# Substitutions in a minibinder against a blue copper domain protein

The target was a blue (Type 1) copper domain protein from Bacillota. Its binding site was formed mostly by loops and mixed nonpolar side chains with polar and charged ones.

Target sequence: MIPRPVPAAPTRMAPAPRRRSACRLAAVLAAASLLAAGCTPRSWGPRTLTVAMTPDFAFQPRELAVKPGETVRIVLINRDDRLPHELRSGGRLGPDLRLAPGERREWQWTAPAEPGAIVFWCGMPGHRKNGMAGRVVVRASP

Starting minibinder, 71 residues: MVRIPKIAKPKKVFALLFIIFLKLKENGADNLSEEVIEKIEKEIKEIKDEFGIELELTKEFLEKLIKFLDQ

A model of the two together, with the target as the first chain:
Amino acid sequence: MIPRPVPAAPTRMAPAPRRRSACRLAAVLAAASLLAAGCTPRSWGPRTLTVAMTPDFAFQPRELAVKPGETVRIVLINRDDRLPHELRSGGRLGPDLRLAPGERREWQWTAPAEPGAIVFWCGMPGHRKNGMAGRVVVRASP
Amino acid sequence: MVRIPKIAKPKKVFALLFIIFLKLKENGADNLSEEVIEKIEKEIKEIKDEFGIELELTKEFLEKLIKFLDQ
């Protein structure tokens, strides 16, 4: 004797009070349509790391973590509306960059395969001595 | 020579000094004539007022500033 065809009713039926299921389905279809049309969300691609240079002569954050061999998109922003600032790293994060007040730059960067730390600093005279430095830590996750 | 009659944040003092340093570089770091010093005094007046810093620019002070920042 065969039981009836599986009552595989959708196991999750949080029937949103109305037609919330239709709204979620529409959102999924809209996202799929964007992908199918060749439109990609801005967040697709490598992870973005944003570093600000501030009027307090600091990088924010002062420490970033990446995995060995990870490719990231670095966004560098000078949030000082008065002073230029630099990103220097001895070539380890890319070429030296000087940003005018309010300027923004971005580039892709691939971390080395070896764990370790990459120090970066502002090369404007006196800024590093005033504490304007940070590091990228290359490490596997816990 | 440097007088800060109001409570000024150390970072604002450093910012003003660095602005002066950049202006000296624009005029040639070795050119500390009275004419250049007066030009710089005029150019920083609004910033000094904004930061609440009273600072007199003498040739001796500017020579020390260049030596301190030119490392």
């Amino acid at each position: 004797m065969i039981p009836r065809p599986v009552p595989a009713a959708p196991t999750r039926m949080a029937p949103a009070p109305r037609r919330r299921s239709a709204c979620r389905l529409a959102a999924v279809l809209a996202a799929a349509s964007l992908l199918a049309a060749g439109c990609t969300p801005r967040s697709w691609g490598p992870r973005t790391l944003t570093v600000a240079m501030t009027p307090d002569f600091a990088f924010q954050p002062r420490e970033l973590a990446v995995k060995p061999g990870e490719t990231v998109r670095i966004v560098l922003i000078n949030r000082d509306d008065r002073l230029p600032h630099e990103l220097r790293s001895g070539g380890r994060l890319g070429p030296d960059l000087r940003l005018a007040p309010g300027e923004r730059r971005e580039w892709q960067w691939t971390a080395p395969a070896e764990p370790g730390a990459i120090v970066f600093w502002c090369g404007m005279p006196g800024h590093r001595k005033n504490g304007m430095a940070g590091r990228v830590v290359v490490r596997a996750s816990p | 020579m440097v007088r800060i009659p109001k409570i000024a944040k150390p970072k604002k003092v450093f910012a003003l000094l660095f602005i002066i340093f950049l202006k000296l570089k624009e005029n040639g770091a070795d050119n500390l004539s009275e004419e250049v010093i007066e030009k710089i005094e005029k150019e920083i007046k609004e910033i000094k007022d904004e930061f609440g810093i009273e600072l007199e620019l003498t040739k001796e002070f500017l020579e020390k500033l260049i030596k301190f920042l030119d490392q």

In the starting design, the binder's helix 2 lay across target Phe57, Leu83 and the stretch from Met124 to His127. Helix 3 supplied a salt bridge from binder Glu50 to target Arg82, and helix 4 reached target Pro125.

All structures and binding outcomes here were computed, not measured. Each trial made one substitution in the baseline, the best binder up to that point.

## Trial 1: Phe14Tyr

Phe14Tyr was computed to be unfavorable. On binder helix 2, Phe14 had nestled among target Phe57, Gly126, His127 and Asn130. Tyrosine's added hydroxyl may have been too polar for that spot, though the variant could not be placed reliably.

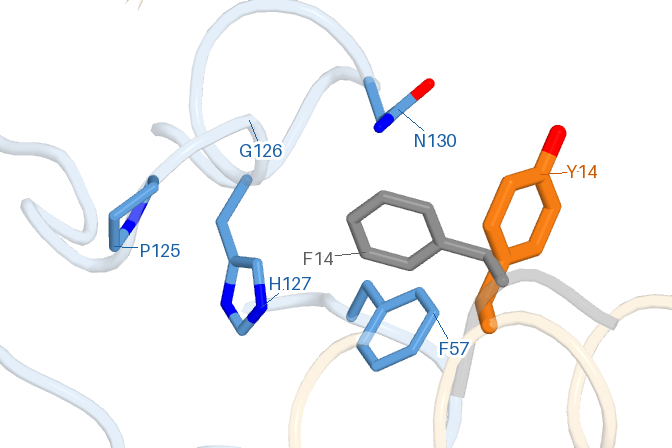
Phe14Tyr near target Phe57, Gly126, His127 and Asn130, with the old side chain gray, the new one orange and target residues blue. Each close-up shows one of several predicted models, with close polar atoms joined by dashes; a bond that most other predictions lack is treated as absent in the text.

## Trial 2: Leu69Val

Predicted affinity was lower with Leu69Val, on binder helix 4. Leucine had rested against target Pro125. Valine's position was uncertain, but its shorter side chain plausibly covered less of the proline ring.

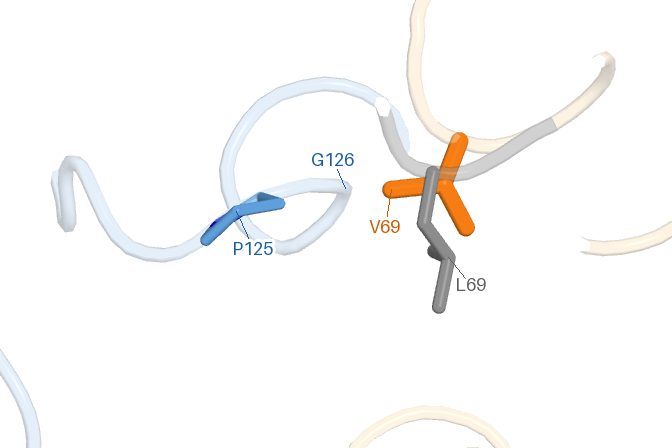
Leu69Val beside target Pro125 and Gly126.

## Trial 3: Ile47Tyr

Ile47Tyr was predicted to destabilize the complex. The isoleucine, on binder helix 3, had only grazed target Arg82. A bulky ring may have fitted poorly there, but no dependable arrangement emerged to confirm this.

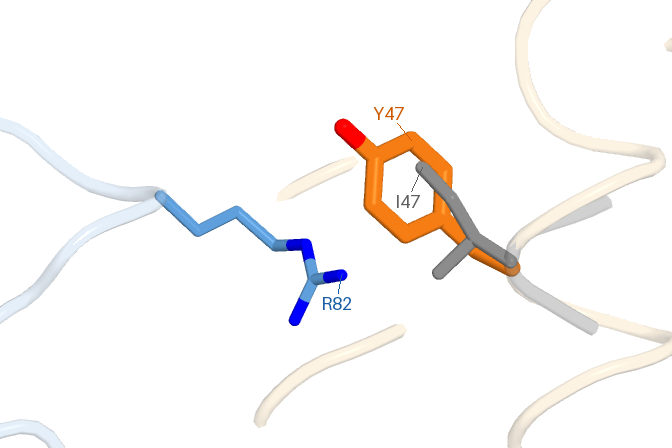
Ile47Tyr near target Arg82, with the variant overlaid on the earlier design's pose.

## Trial 4: Lys11Arg

Lys11Arg, on binder helix 2, lowered predicted affinity. Lysine had hydrogen-bonded to the backbones of target Asp56 and Asn130 while lying against Asp56 and Phe57. Arginine's contacts were unresolved, but since it kept the positive charge, the result suggested that side-chain shape also mattered.

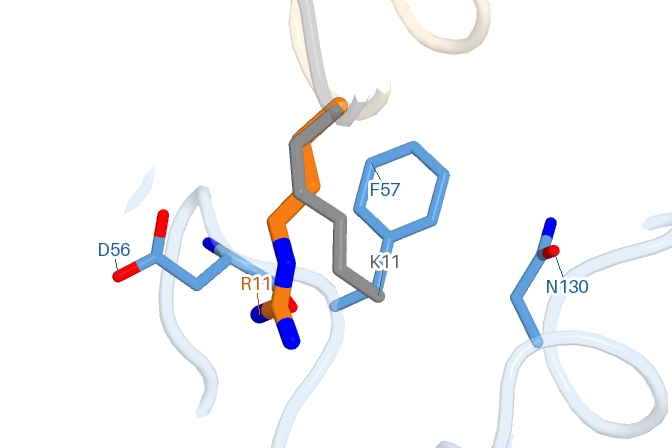
Lys11Arg with target Asp56, Phe57 and Asn130.

## Trial 5: Leu69Phe

Leu69Phe was predicted to stabilize the complex greatly. Where leucine had met only target Pro125, phenylalanine extended to Gly126 as well. Proline's ring and the exposed backbone of glycine can offer a good surface for a flat aromatic group, which may explain the gain. Elsewhere, binder Phe51 loosened its contact with target Arg82. This variant became the baseline.

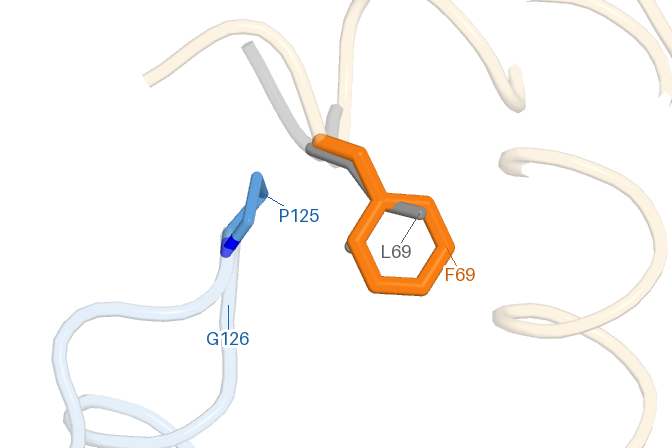
Leu69Phe beside target Pro125 and Gly126.

## Trial 6: Phe18Met

Predicted affinity was far lower with Phe18Met. From binder helix 2, Phe18 had pressed against target Leu83, Met124, Pro125 and His127, spanning separate stretches of the target chain. Methionine could not be located with confidence. Although hydrophobic, its flexible chain was probably a poor stand-in for a broad, rigid ring.

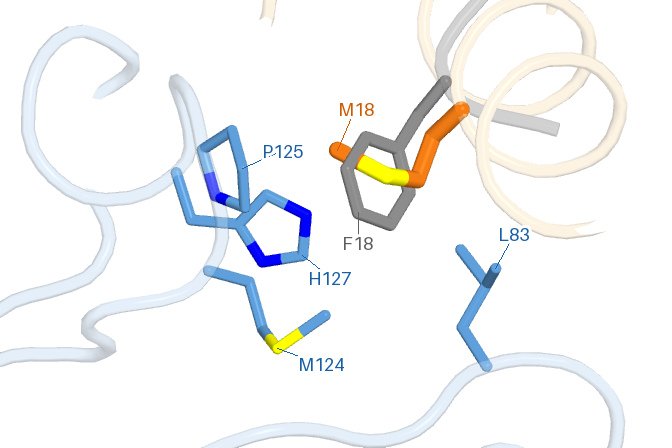
Phe18Met among target Leu83, Met124, Pro125 and His127.

## Trial 7: Phe18Val

Phe18Val was computed to be strongly unfavorable. The modelling left its placement in doubt, but valine was likely too short to span the distance from target Leu83 to His127 as phenylalanine had. Nonpolar character alone seemed insufficient here.

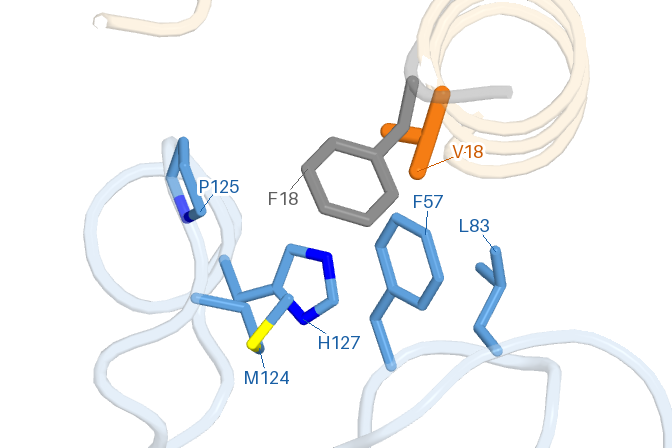
Phe18Val with target Phe57, Leu83, Met124, Pro125 and His127.

## Trial 8: Phe14Asn

Phe14Asn was predicted to destabilize the complex severely. It replaced the ring between target Phe57 and His127 with a small polar amide, and no trustworthy binding geometry resulted. Together with the tyrosine trial, this pointed to a preference for a wholly nonpolar ring at binder position 14.

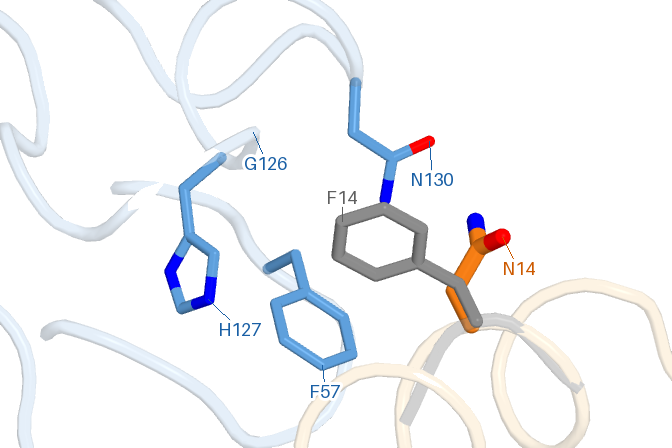
Phe14Asn overlaid on the earlier design's pose, with target Phe57, Gly126, His127 and Asn130.

## Trial 9: Phe51Tyr

Phe51Tyr, on binder helix 3, left predicted affinity essentially unchanged. Phenylalanine had only brushed target Arg82, whereas tyrosine hydrogen-bonded to it, and binder Ile47 settled against the same arginine. The new bond may have done little more than replace bonds to water. The baseline kept Phe51.

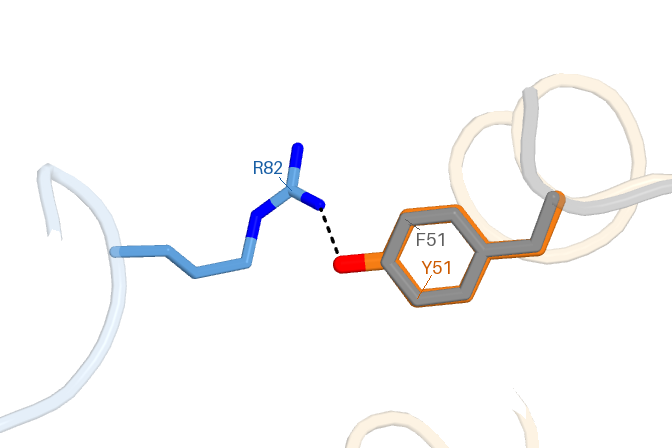
Phe51Tyr next to target Arg82.

## Trial 10: Pro10Asp

Pro10Asp was computed to be favorable. In the binder loop just before helix 2, neither residue made lasting contact with the target, so contacts did not explain the gain. One possibility is that aspartate steadied the start of the helix, as it often does in proteins. Asp10 joined Phe69 in the baseline.

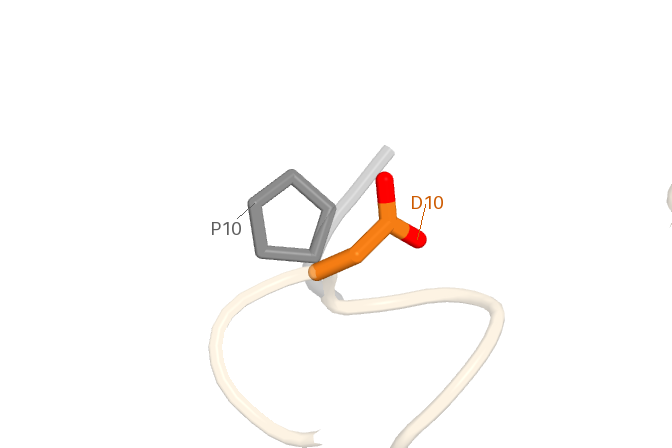
Pro10Asp, with no target residue near enough to be drawn.

## Trial 11: Lys11Asn

With Lys11Asn, predicted affinity was much lower. In this baseline, lysine hydrogen-bonded to both the backbone and side chain of target Asn130. Asparagine instead bonded to the backbone of target Asp56 and lay against Asp56 and Phe57, while binder Leu22 gained contact with target Pro84. These additions apparently could not replace lysine's charge and its reach to Asn130.

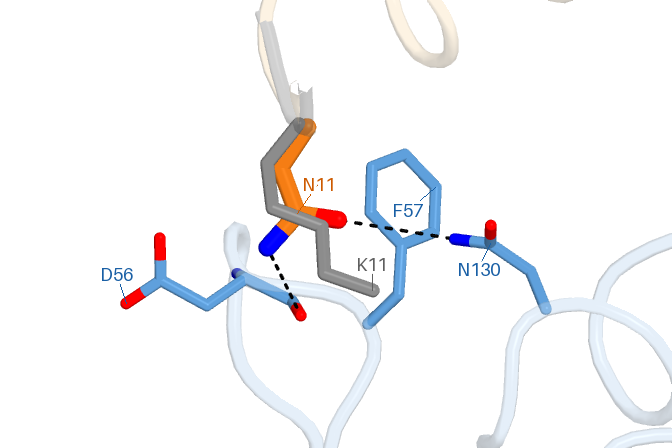
Lys11Asn with target Asp56, Phe57 and Asn130.

## Trial 12: Ala15Val

Ala15Val, on binder helix 2, was computed to be highly unfavorable. Both alanine and valine touched target Phe57, and binder Phe18 now met that ring too, so no lost contact accounted for the result. Branched valine may have crowded a close fit, and it is also less suited to helices than alanine.

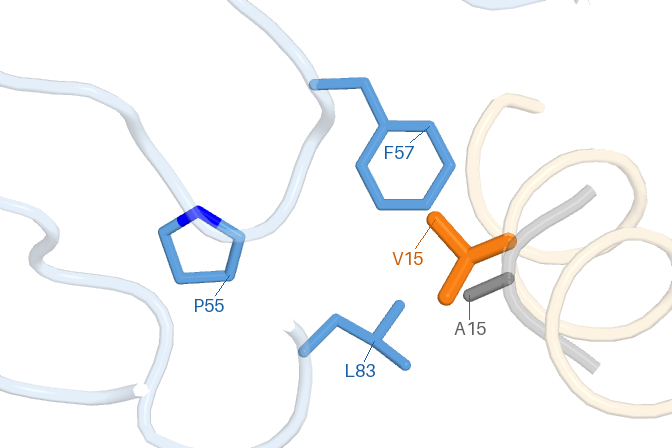
Ala15Val near target Pro55, Phe57 and Leu83.

## Trial 13: Ile47Phe

Ile47Phe gave lower predicted affinity. The ring leaned on target Arg82, which isoleucine had scarcely reached, yet the closer contact brought no net benefit. As with tyrosine, the cost of accommodating extra bulk was a possible cause.

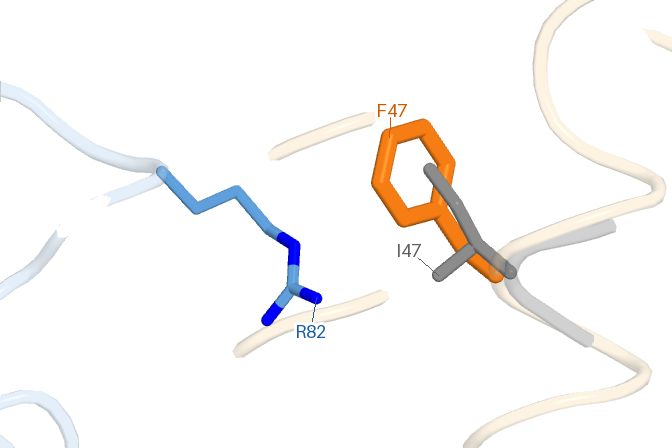
Ile47Phe next to target Arg82.

## Trial 14: Leu22Phe

Leu22Phe was predicted to destabilize the complex substantially. On binder helix 2, leucine had skimmed target Leu83 and Pro84, whereas phenylalanine sat against Pro84 and Met124. These contacts offered no clear explanation, though the larger ring might have disturbed the seating of the helix.

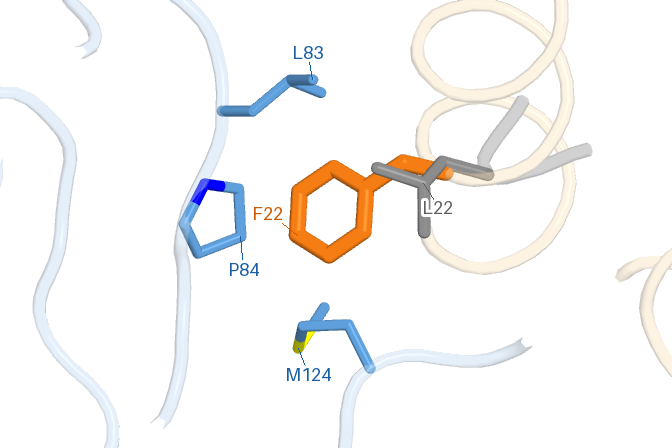
Leu22Phe with target Leu83, Pro84 and Met124.

## Trial 15: Ile47Trp

Predicted affinity fell sharply with Ile47Trp. Tryptophan turned isoleucine's glancing contact with target Arg82 into a fuller one, but binder Ile19 lost its own contact with that arginine. The largest ring tried here may have intruded on a neighbor's interaction.

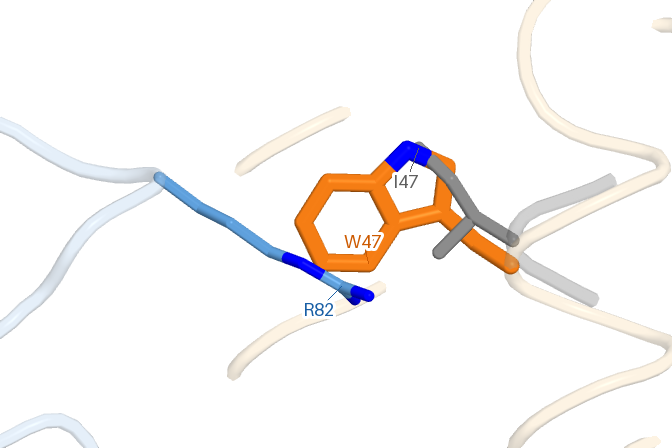
Ile47Trp next to target Arg82.

## Trial 16: Lys11Thr

Lys11Thr was computed to be very unfavorable. Threonine rested against target Asp56 and Phe57 but lacked lysine's hydrogen bonds to target Asn130. A backbone hydrogen bond gained between binder Gln71 and target Lys129 did not compensate. Like asparagine, threonine probably lacked the length and charge this position called for.

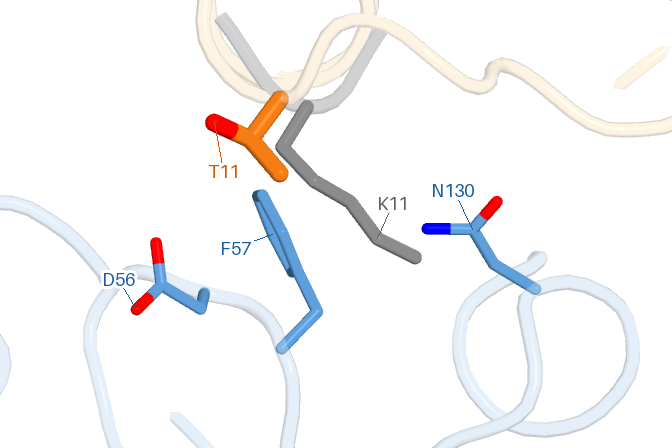
Lys11Thr with target Asp56, Phe57 and Asn130.

## Trial 17: Phe18Tyr

Phe18Tyr was predicted to destabilize the complex greatly. Tyrosine kept the contacts with target Leu83, Pro125 and His127 but lost Met124, and binder Ile19 parted from target Leu83. Making room for a polar hydroxyl may have shifted the ring. With the methionine and valine results, this suggested a site closely matched to phenylalanine.

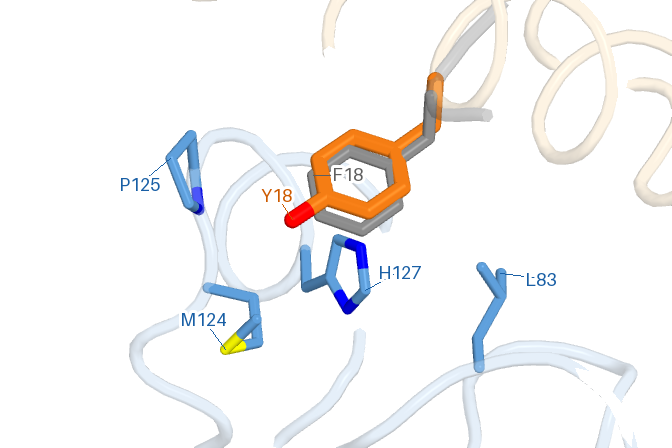
Phe18Tyr among target Leu83, Met124, Pro125 and His127.

## The final design: Pro10Asp and Leu69Phe

The best design was the baseline set in trial 10, carrying Pro10Asp and Leu69Phe. Its predicted affinity was far higher than that of the start, and its interface was modelled with confidence.

Final sequence: MVRIPKIAKDKKVFALLFIIFLKLKENGADNLSEEVIEKIEKEIKEIKDEFGIELELTKEFLEKLIKFFDQ

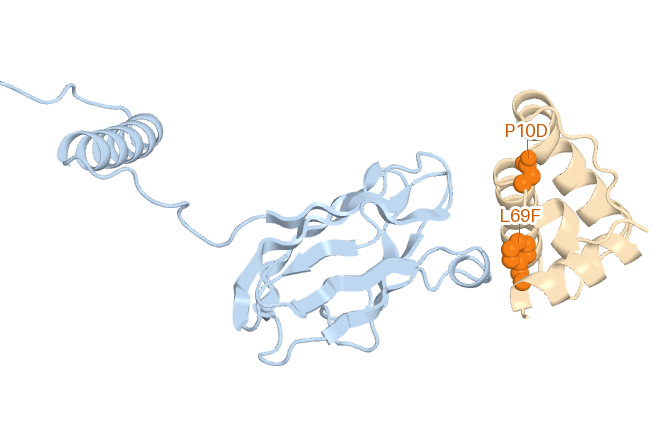
The whole final complex, with the target pale blue, the binder pale orange and the Pro10Asp and Leu69Phe side chains as orange spheres.

## What this target wants from a binder

The predictions favored an interface carried by binder helix 2, with Phe14 against target Phe57, Gly126, His127 and Asn130, and Phe18 against target Leu83, Met124, Pro125 and His127. Alongside these rings, they preferred a small alanine at binder position 15 and a lysine at 11 that could reach target Asn130. Binder Ile19, Phe21 and the Glu50 salt bridge to target Arg82 also belonged to the interface, though none was varied.

Outside that helix, the predictions favored phenylalanine at binder position 69, over target Pro125, and aspartate at position 10, which had no steady target contact.

They argued against smaller or more polar replacements at binder positions 14 and 18, even tyrosine, and against arginine, asparagine or threonine at 11. Valine at 15, phenylalanine at 22 and aromatic rings at 47 were also disfavored, even where the extra bulk added contact with the target.